Substitutions in an antibody Fv modelled against a Chitinophaga nucleotidyltransferase

The binder covered a largely helical surface of the target, a predicted nucleotidyltransferase from Chitinophaga, where aromatic and aliphatic side chains lay beside arginine-bearing loops. All structures and binding outcomes reported here were computed, and none was measured.

Target sequence: MHTYLTDRLPAIREACLIHRIKTLYVFGSVVDGRFRPGESDIDMWVELKRMRKADQAPTLLQIWLSFQQILACEVDLLPKSAIRGVHFKRYLQLYQVKIFDAEDF

Starting Fv: VH: EVQLLESGGGLVQPGGSLRLSCAASGFTFSDIEMMWVRQAPGKGLEWVSSIIPPGDLTFYADTVKGRFTISRDNSKNTLYLQMNSLRAEDTAVYYCARAKYNFSSQFAYWGQGTLVTVSS VL: QSALTQPASVSGSPGQSITISCTGTSSDIGFTDDVSWYQQHPGKAPKLMIYDVSNRASGVSNRFSGSKSGNTASLTISGLQAEDEADYYCSSDSSNEKIVFGTGTKVTVL

This is the structural model for those sequences.
């Protein structure tokens, strides 16, 4: 995992507690050795704590805005429901890194 | 402009080996899934193999598994297909293809193909 | 690795609409929205026409449309033109990590 992200993890984890995140994972260039500061996006996927369906999209937007401010770069944030395709699931099994889990608190 | 150029096809005897190459340009090669698709003369398309960045995750059709190896050299923007233990039924035009977008199993860009003929 | 089933040929007159079916199973067409259609003229490489069931690839005429119901995908060509005469293939991802093409359909413009 690239030091650009590891240096900012405490702030990201604090935001996770505020925004009702159950689990947060990173993938893509930040974990597979291709990351270029100032050029690369940071790819994430998130599972939210249980909430009303109508609240999910607004919550994802607020998380995305918070993470873009903390990371000062483009963030691609996927909800769990967007994790589709067998090749992508196999990629995630190999490369994803969990950076937050609400059950650890 | 995305460009894909296959090479390395030719005539080979059954049981022989051949290595296909695909030179890629016009995109960041190291960031995207690449694939091989083949077409026997007068027949339909058959997916052969896929490789996902950075290069350690590969997939194969049952008909080639154990005999063919897909690989990539990101420093040379080149995709490879090592074909061993070739059989007559491997005779086909072999296409190099690039995914539509990352983690898409959909073939947005194709090379012109290279012919492999396996004959005694 | 069963191929997806397509009719061997479909024909129509200029200006008519035709539909090509692509039938699979719950393990491929019924499993995923990574369903795509390719046009291939003789002696040429295939060209992506439709991706993600119904999205037209860049530069593809709006005469081409795709849809899916259950285990069957469909490609519709409206306003049939001479240049649409080609072979057409569907393709799908599958639950067993393999990509599957259809058997192919020759479209003839009468």
């Amino acid at each position: 995992m690239h030091t650009y992200l590891t240096d900012r993890l405490p702030a990201i984890r604090e935001a996770c507690l505020i925004h009702r995140i159950k689990t947060l994972y990173v993938f893509g260039s930040v974990v597979d050795g291709r990351f270029r500061p100032g050029e690369s996006d940071i790819d994430m996927w998130v599972e939210l704590k249980r909430m009303r369906k109508a609240d999910q999209a607004p919550t994802l937007l607020q998380i995305w805005l918070s993470f873009q401010q903390i990371l000062a770069c483009e963030v691609d944030l996927l909800p769990k429901s967007a994790i589709r395709g067998v090749h992508f699931k196999r990629y995630l099994q190999l490369y994803q890194v969990k950076i937050f889990d609400a059950e650890d608190f | 402009e995305v460009q894909l150029l296959e090479s390395g096809g030719g005539l080979v005897q059954p049981g022989g080996s051949l290595r296909l190459s695909c030179a890629a340009s016009g995109f960041t090669f190291s960031d995207i899934e690449m694939m091989w698709v083949r077409q026997a003369p007068g027949k339909g398309l058959e997916w052969v193999s896929s490789i996902i960045p950075p290069g350690d995750l590969t997939f194969y059709a049952d008909t080639v598994k154990g005999r063919f190896t897909i690989s990539r050299d990101n420093s040379k923007n080149t995709l490879y297909l090592q074909m061993n233990s070739l059989r007559a039924e491997d005779t086909a035009v072999y296409y190099c293809a690039r995914a539509k977008y990352n983690f898409s199993s959909q073939f947005a860009y194709w090379g012109q193909g290279t012919l492999v003929t396996v004959s005694s | 690795q069963s191929a997806l089933t397509q009719p061997a040929s479909v024909s129509g007159s200029p200006g008519q609409s035709i539909t090509i079916s692509c039938t699979g199973t719950s393990s491929d067409i019924g499993f995923t929205d990574d369903v795509s259609w390719y046009q291939q003229h003789p002696g040429k490489a295939p060209k992506l026409m439709i991706y993600d069931v119904s999205n037209r690839a860049s530069g593809v005429s709006n005469r081409f449309s795709g849809s899916k119901s259950g285990n069957t995908a469909s490609l519709t060509i409206s306003g049939l033109q001479a240049e649409d005469e080609a072979d057409y293939y569907c393709s799908s991802d599958s639950s067993n990590e393999k990509i599957v093409f259809g058997t192919g359909t020759k479209v003839t413009v009468l």

Residues were numbered sequentially along each chain, without an antibody numbering scheme. Binder residues are marked heavy-chain or light-chain; all others belong to the target. Each variant was built on the current lead, initially the starting Fv, and compared with it.

1. Heavy-chain D31E+S105A was predicted to make the Fv a poorer binder. Heavy-chain Asp31 had formed a salt bridge with Arg34, and heavy-chain Ser105 had grazed His87. Glutamate kept the charge at greater length and alanine removed a hydroxyl, but no reliable pose emerged to show which mattered.

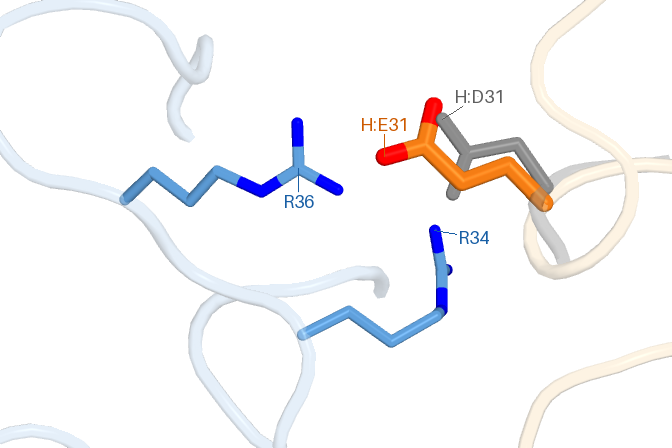
Heavy-chain D31E overlaid on the earlier pose near Arg34 and Arg36, with the old side chain gray, the new one orange and target residues blue. In every panel, a dashed line is a polar contact in that particular model; the discussion ignores those that don't recur across predictions.

2. Heavy-chain D56I+F59Y was computed to be unfavorable for binding. Heavy-chain Asp56 had only brushed Tyr95, whereas heavy-chain Phe59 had rested against His87 and Arg90. The variant could not be placed with confidence, so neither the lost carboxylate nor the added hydroxyl could be blamed.

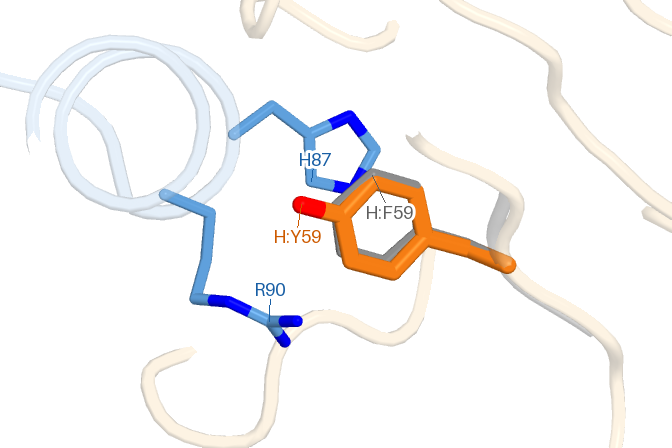
Heavy-chain F59Y overlaid on the earlier pose beside His87 and Arg90.

3. With heavy-chain S30N, predicted affinity stayed about level. The serine had made no persistent contact, while asparagine lay against Arg34 and shared a backbone hydrogen bond with it. These additions brought no evident benefit, and the substitution was not retained.

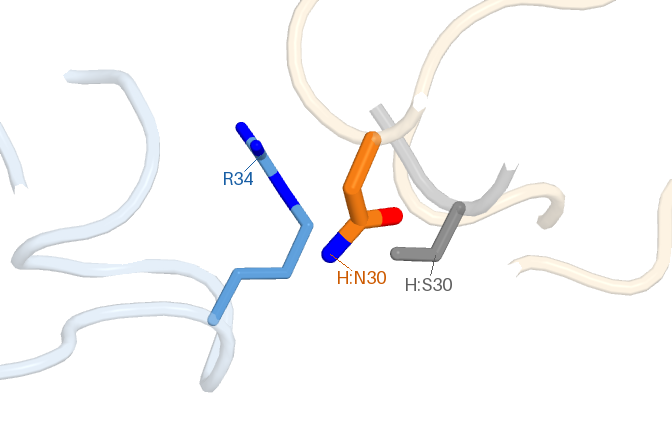
Heavy-chain S30N beside Arg34.

4. Heavy-chain F103S was predicted to leave the Fv a better binder. The phenylalanine in CDR-H3 had packed against Phe88 and Tyr91; serine only skimmed Arg84 and Gly85, while heavy-chain Pro54 gained contact with Arg34. Removing the ring may have let the Fv settle more comfortably despite the lost aromatic packing. This variant became the current lead.

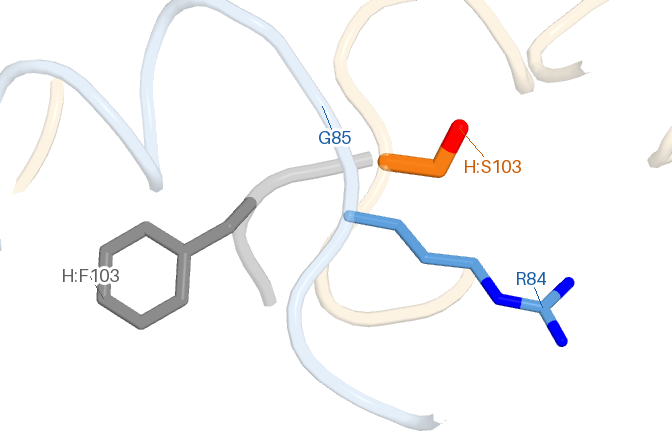
Heavy-chain F103S near Arg84 and Gly85, with the earlier binder overlaid on the new pose.

5. After light-chain F31N+D52E, the Fv was expected to hold the target far more loosely. Light-chain Phe31 had covered Val86, and light-chain Asp52 had formed a salt bridge with Arg84. Losing a hydrophobic partner for the valine was a plausible cause, but the paired substitutions and an uncertain pose left this unresolved.

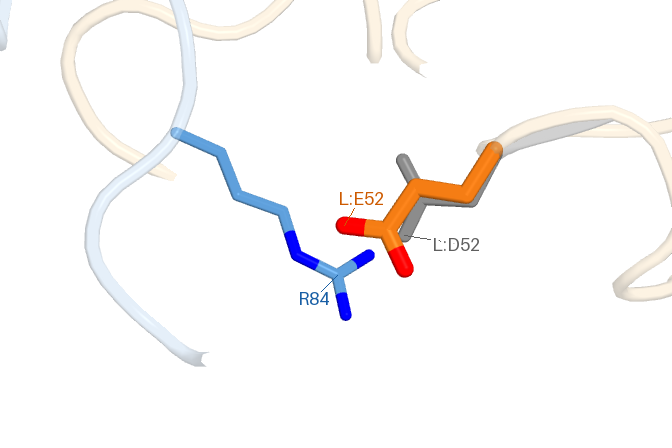
Light-chain D52E overlaid on the earlier pose beside Arg84.

6. Heavy-chain D56G+S103F made the Fv a poorer binder in the prediction. Neither aspartate nor glycine at heavy-chain position 56 touched the target consistently. The restored phenylalanine met Phe27 and Phe88, but the pose shifted, separating heavy-chain Trp47 from His87 and heavy-chain Pro54 from Arg34. This was consistent with a ring displacing the Fv, although the glycine may have contributed.

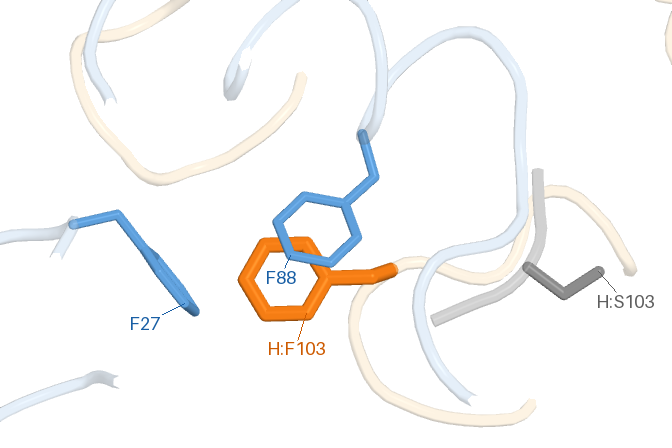
Heavy-chain S103F near Phe27 and Phe88, with the earlier binder overlaid on the new pose.

7. Light-chain I99N had an unfavorable effect on modelled binding. The isoleucine in CDR-L3 had packed against His87, which asparagine scarcely reached. This side of the imidazole ring therefore appeared to prefer a nonpolar neighbor.

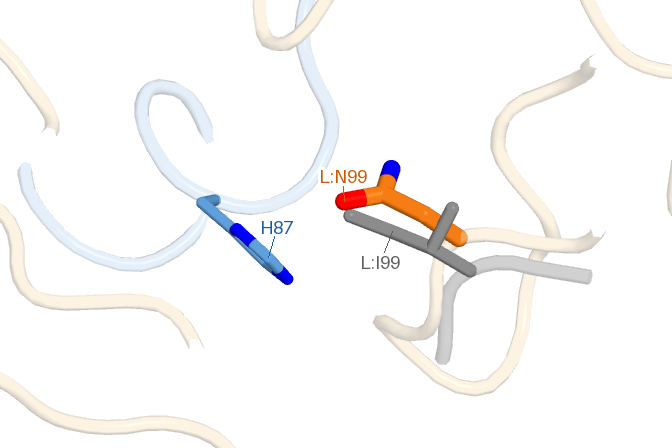
Light-chain I99N beside His87.

8. For heavy-chain I52Q, predicted affinity fell sharply. The isoleucine in CDR-H2 had contacted both His87 and Phe88. No dependable pose was obtained with glutamine, but a polar amide was probably ill suited to lying against these rings.

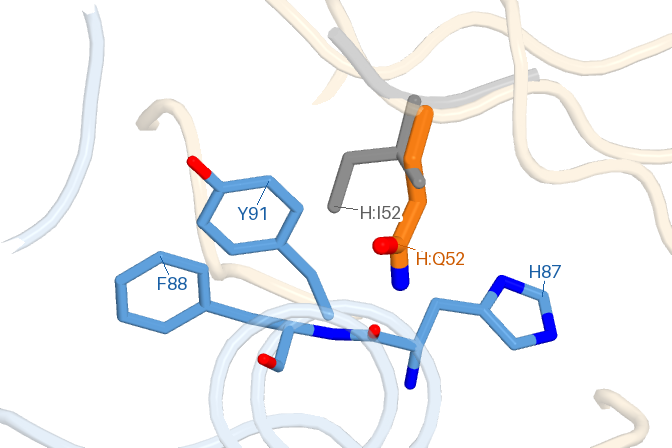
Heavy-chain I52Q overlaid on the earlier pose near His87, Phe88 and Tyr91.

9. Heavy-chain I52M+P54A was predicted to yield a better binder. Methionine kept the contacts with His87 and Phe88 and added Tyr91, as might suit a flexible, unbranched, nonpolar side chain. Proline had touched Gly28, Asp32, Arg34 and Tyr91, of which alanine retained only Arg34. Heavy-chain Asp56 gained packing and a backbone hydrogen bond with Tyr95, though it also approached the like-charged Asp32. Neither substitution could be credited alone, and both entered the current lead.

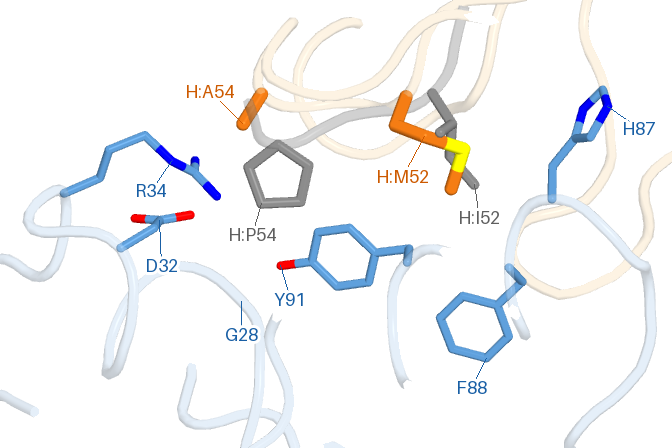
Heavy-chain I52M+P54A among Gly28, Asp32, Arg34, His87, Phe88 and Tyr91.

10. With heavy-chain S50L and light-chain S94V together, the Fv was expected to bind far more loosely. The serines had lightly touched His87 and Val86, respectively. Larger side chains may have crowded this region, but the pose was too uncertain to confirm it or to separate their effects.

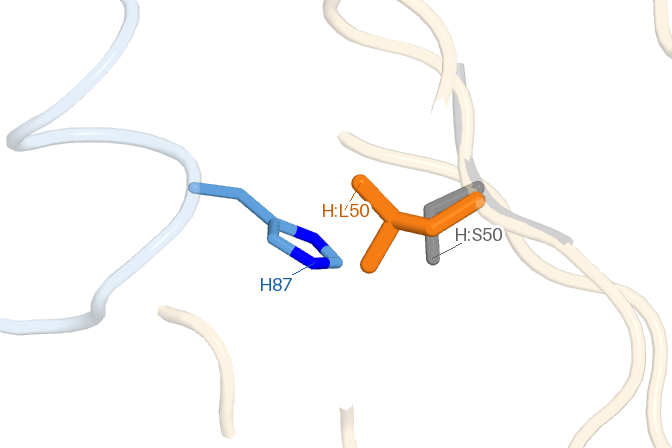
Heavy-chain S50L overlaid on the earlier pose beside His87.

11. Heavy-chain E33Q made the Fv a better predicted binder. The glutamate in CDR-H1 had packed against His87 and hydrogen-bonded to it, whereas glutamine made only marginal contact. The contacts did not explain the gain; one possibility was that a neutral amide cost less to bury than a carboxylate. The substitution was carried forward in the current lead.

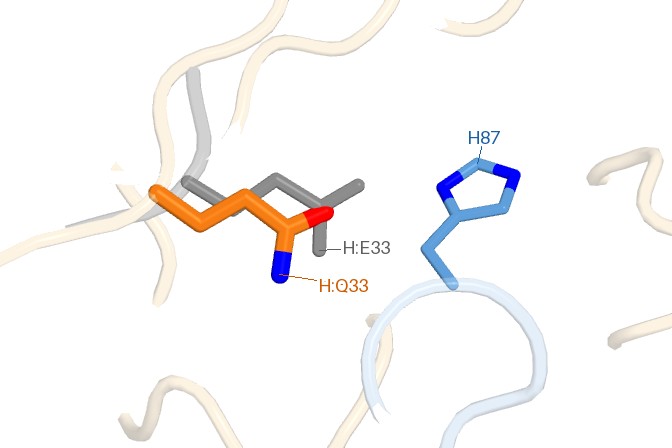
Heavy-chain E33Q beside His87.

12. Heavy-chain L57F was computed to be strongly unfavorable. Leucine had fitted against Arg90, Tyr91 and Leu94, while phenylalanine kept only the latter two. The rigid ring probably matched this helical surface less well, and the variant suffered even though heavy-chain Asp56 no longer lay close to Asp32.

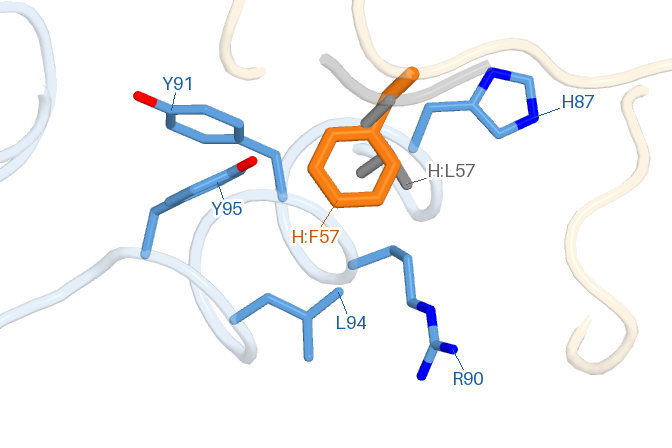
Heavy-chain L57F near His87, Arg90, Tyr91, Leu94 and Tyr95.

13. For heavy-chain S103G, modelled affinity fell. In the current lead, the serine hydrogen-bonded to the Ala82 backbone and touched Phe88, while its main chain paired with those of Arg84 and Gly85. Glycine preserved only the main-chain bonds, and a new contact between heavy-chain Tyr101 and Ala82 did not compensate. Serine thus seemed to contribute through its hydroxyl as well as its small size.

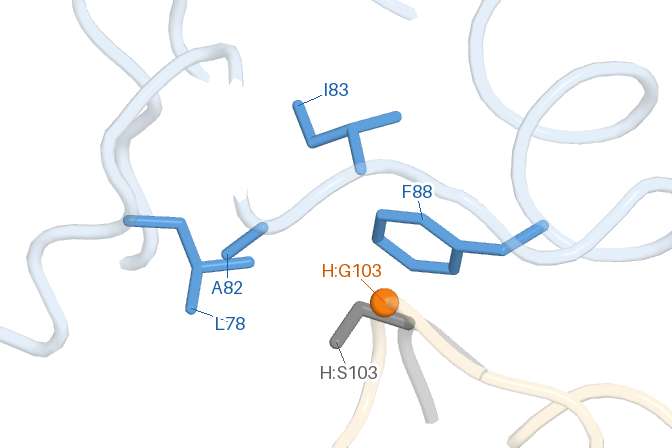
Heavy-chain S103G near Leu78, Ala82, Ile83 and Phe88.

14. Heavy-chain S105T was predicted to leave the Fv a much poorer binder. Serine had grazed Gly85 and Val86, but threonine made no lasting contact. Hydrogen bonds from heavy-chain Ser50 to His87 and from heavy-chain Ser103 to Ala82 disappeared, despite new polar contacts elsewhere with Arg34 and Tyr95. The added methyl group may have disturbed the seating of CDR-H3.

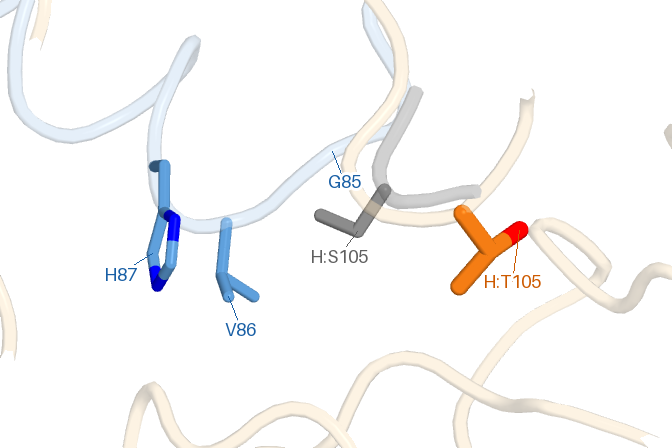
Heavy-chain S105T near Gly85, Val86 and His87.

15. After heavy-chain M52I+S103F, the modelled Fv held the target far more loosely. Isoleucine reached only Tyr91 of the three rings that methionine had touched. Phenylalanine packed against Phe88 and Tyr91 but lacked the hydrogen bonds to Ala82, Arg84 and Gly85, and heavy-chain Asn102 lost Phe88. New light-chain bonds to Arg84 and Gly85 did not offset the double reversion, whose cost could not be apportioned.

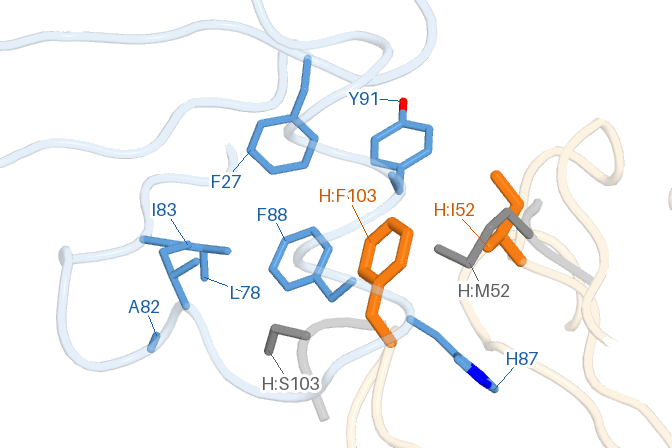
Heavy-chain M52I+S103F among Phe27, Leu78, Ala82, Ile83, His87, Phe88 and Tyr91.

16. Heavy-chain M52F+S103Q was predicted to make the Fv a poorer binder. Phenylalanine contacted the same three rings as methionine. Glutamine kept the main-chain bonds and touched Leu78 and Phe88, but lost the bond to Ala82. Heavy-chain Ser50 also lost its bond to His87, and heavy-chain Leu57 left Leu94, suggesting that bulk at either substituted position could have unsettled the fit.

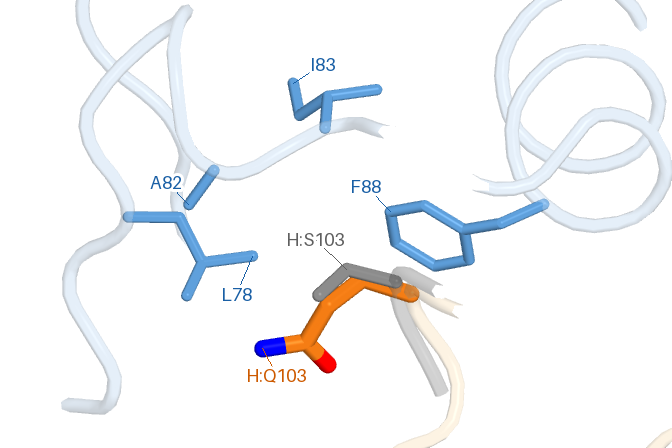
Heavy-chain S103Q near Leu78, Ala82, Ile83 and Phe88.

17. Light-chain D52S had essentially no effect on predicted binding. Serine replaced the salt bridge to Arg84 with a hydrogen bond and still lay against the arginine, so a negative charge appeared dispensable here. The current lead was unchanged.

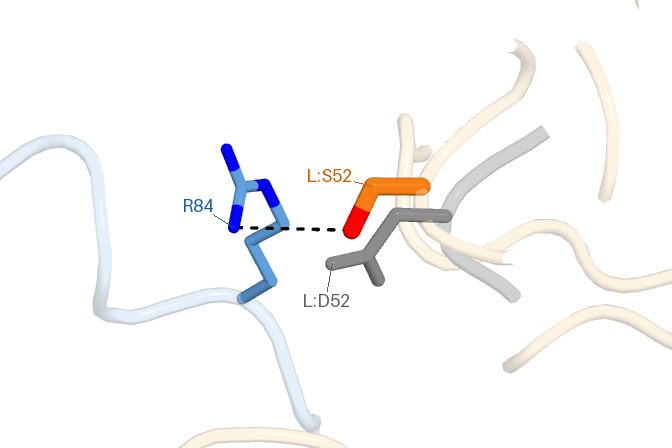
Light-chain D52S beside Arg84.

The best design was variant 11, carrying heavy-chain E33Q+I52M+P54A+F103S with the original light chain. It was predicted to bind far better than the starting Fv, and its interface was modelled with confidence.

Final Fv: VH: EVQLLESGGGLVQPGGSLRLSCAASGFTFSDIQMMWVRQAPGKGLEWVSSIMPAGDLTFYADTVKGRFTISRDNSKNTLYLQMNSLRAEDTAVYYCARAKYNSSSQFAYWGQGTLVTVSS VL: QSALTQPASVSGSPGQSITISCTGTSSDIGFTDDVSWYQQHPGKAPKLMIYDVSNRASGVSNRFSGSKSGNTASLTISGLQAEDEADYYCSSDSSNEKIVFGTGTKVTVL

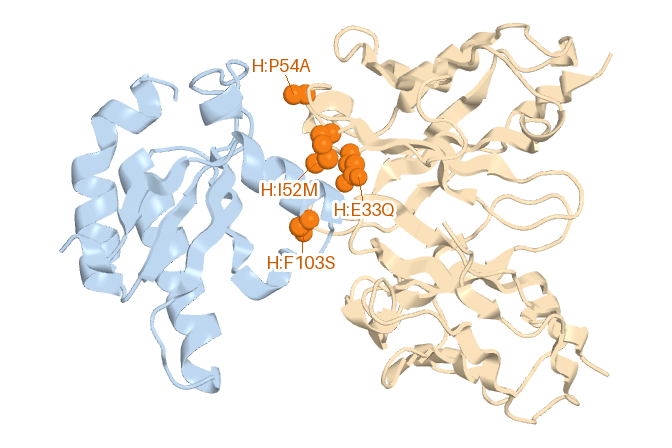
The final complex, with the target pale blue, the binder pale orange and side chains differing from the start shown as orange spheres.

Overall, the predictions favored a close, largely nonpolar fit around His87 and the neighboring helical surface. Heavy-chain Trp47, Met52 and Phe59 and light-chain Ile99 surrounded the histidine, with hydrogen bonds from heavy-chain Ser50 and light-chain Glu97. Aliphatic side chains were preferred at light-chain position 99 and at heavy-chain position 57, against Arg90, Tyr91 and Leu94. At heavy-chain position 52, methionine spanned His87, Phe88 and Tyr91, although it was introduced only together with heavy-chain Ala54. Light-chain Phe31 covered Val86 but was never varied alone.

Polar positions called for restraint. The predictions favored serine at heavy-chain position 103, where it bonded to the target backbone, serine over threonine at heavy-chain 105, and neutral glutamine over glutamate at heavy-chain 33. Either aspartate or serine at light-chain 52 served Arg84, and extra contact with Arg34 offered little. The changes to avoid were amides at heavy-chain 52 and light-chain 99, aromatic rings at heavy-chain 57 and 103, and removal of the side chain at heavy-chain 103.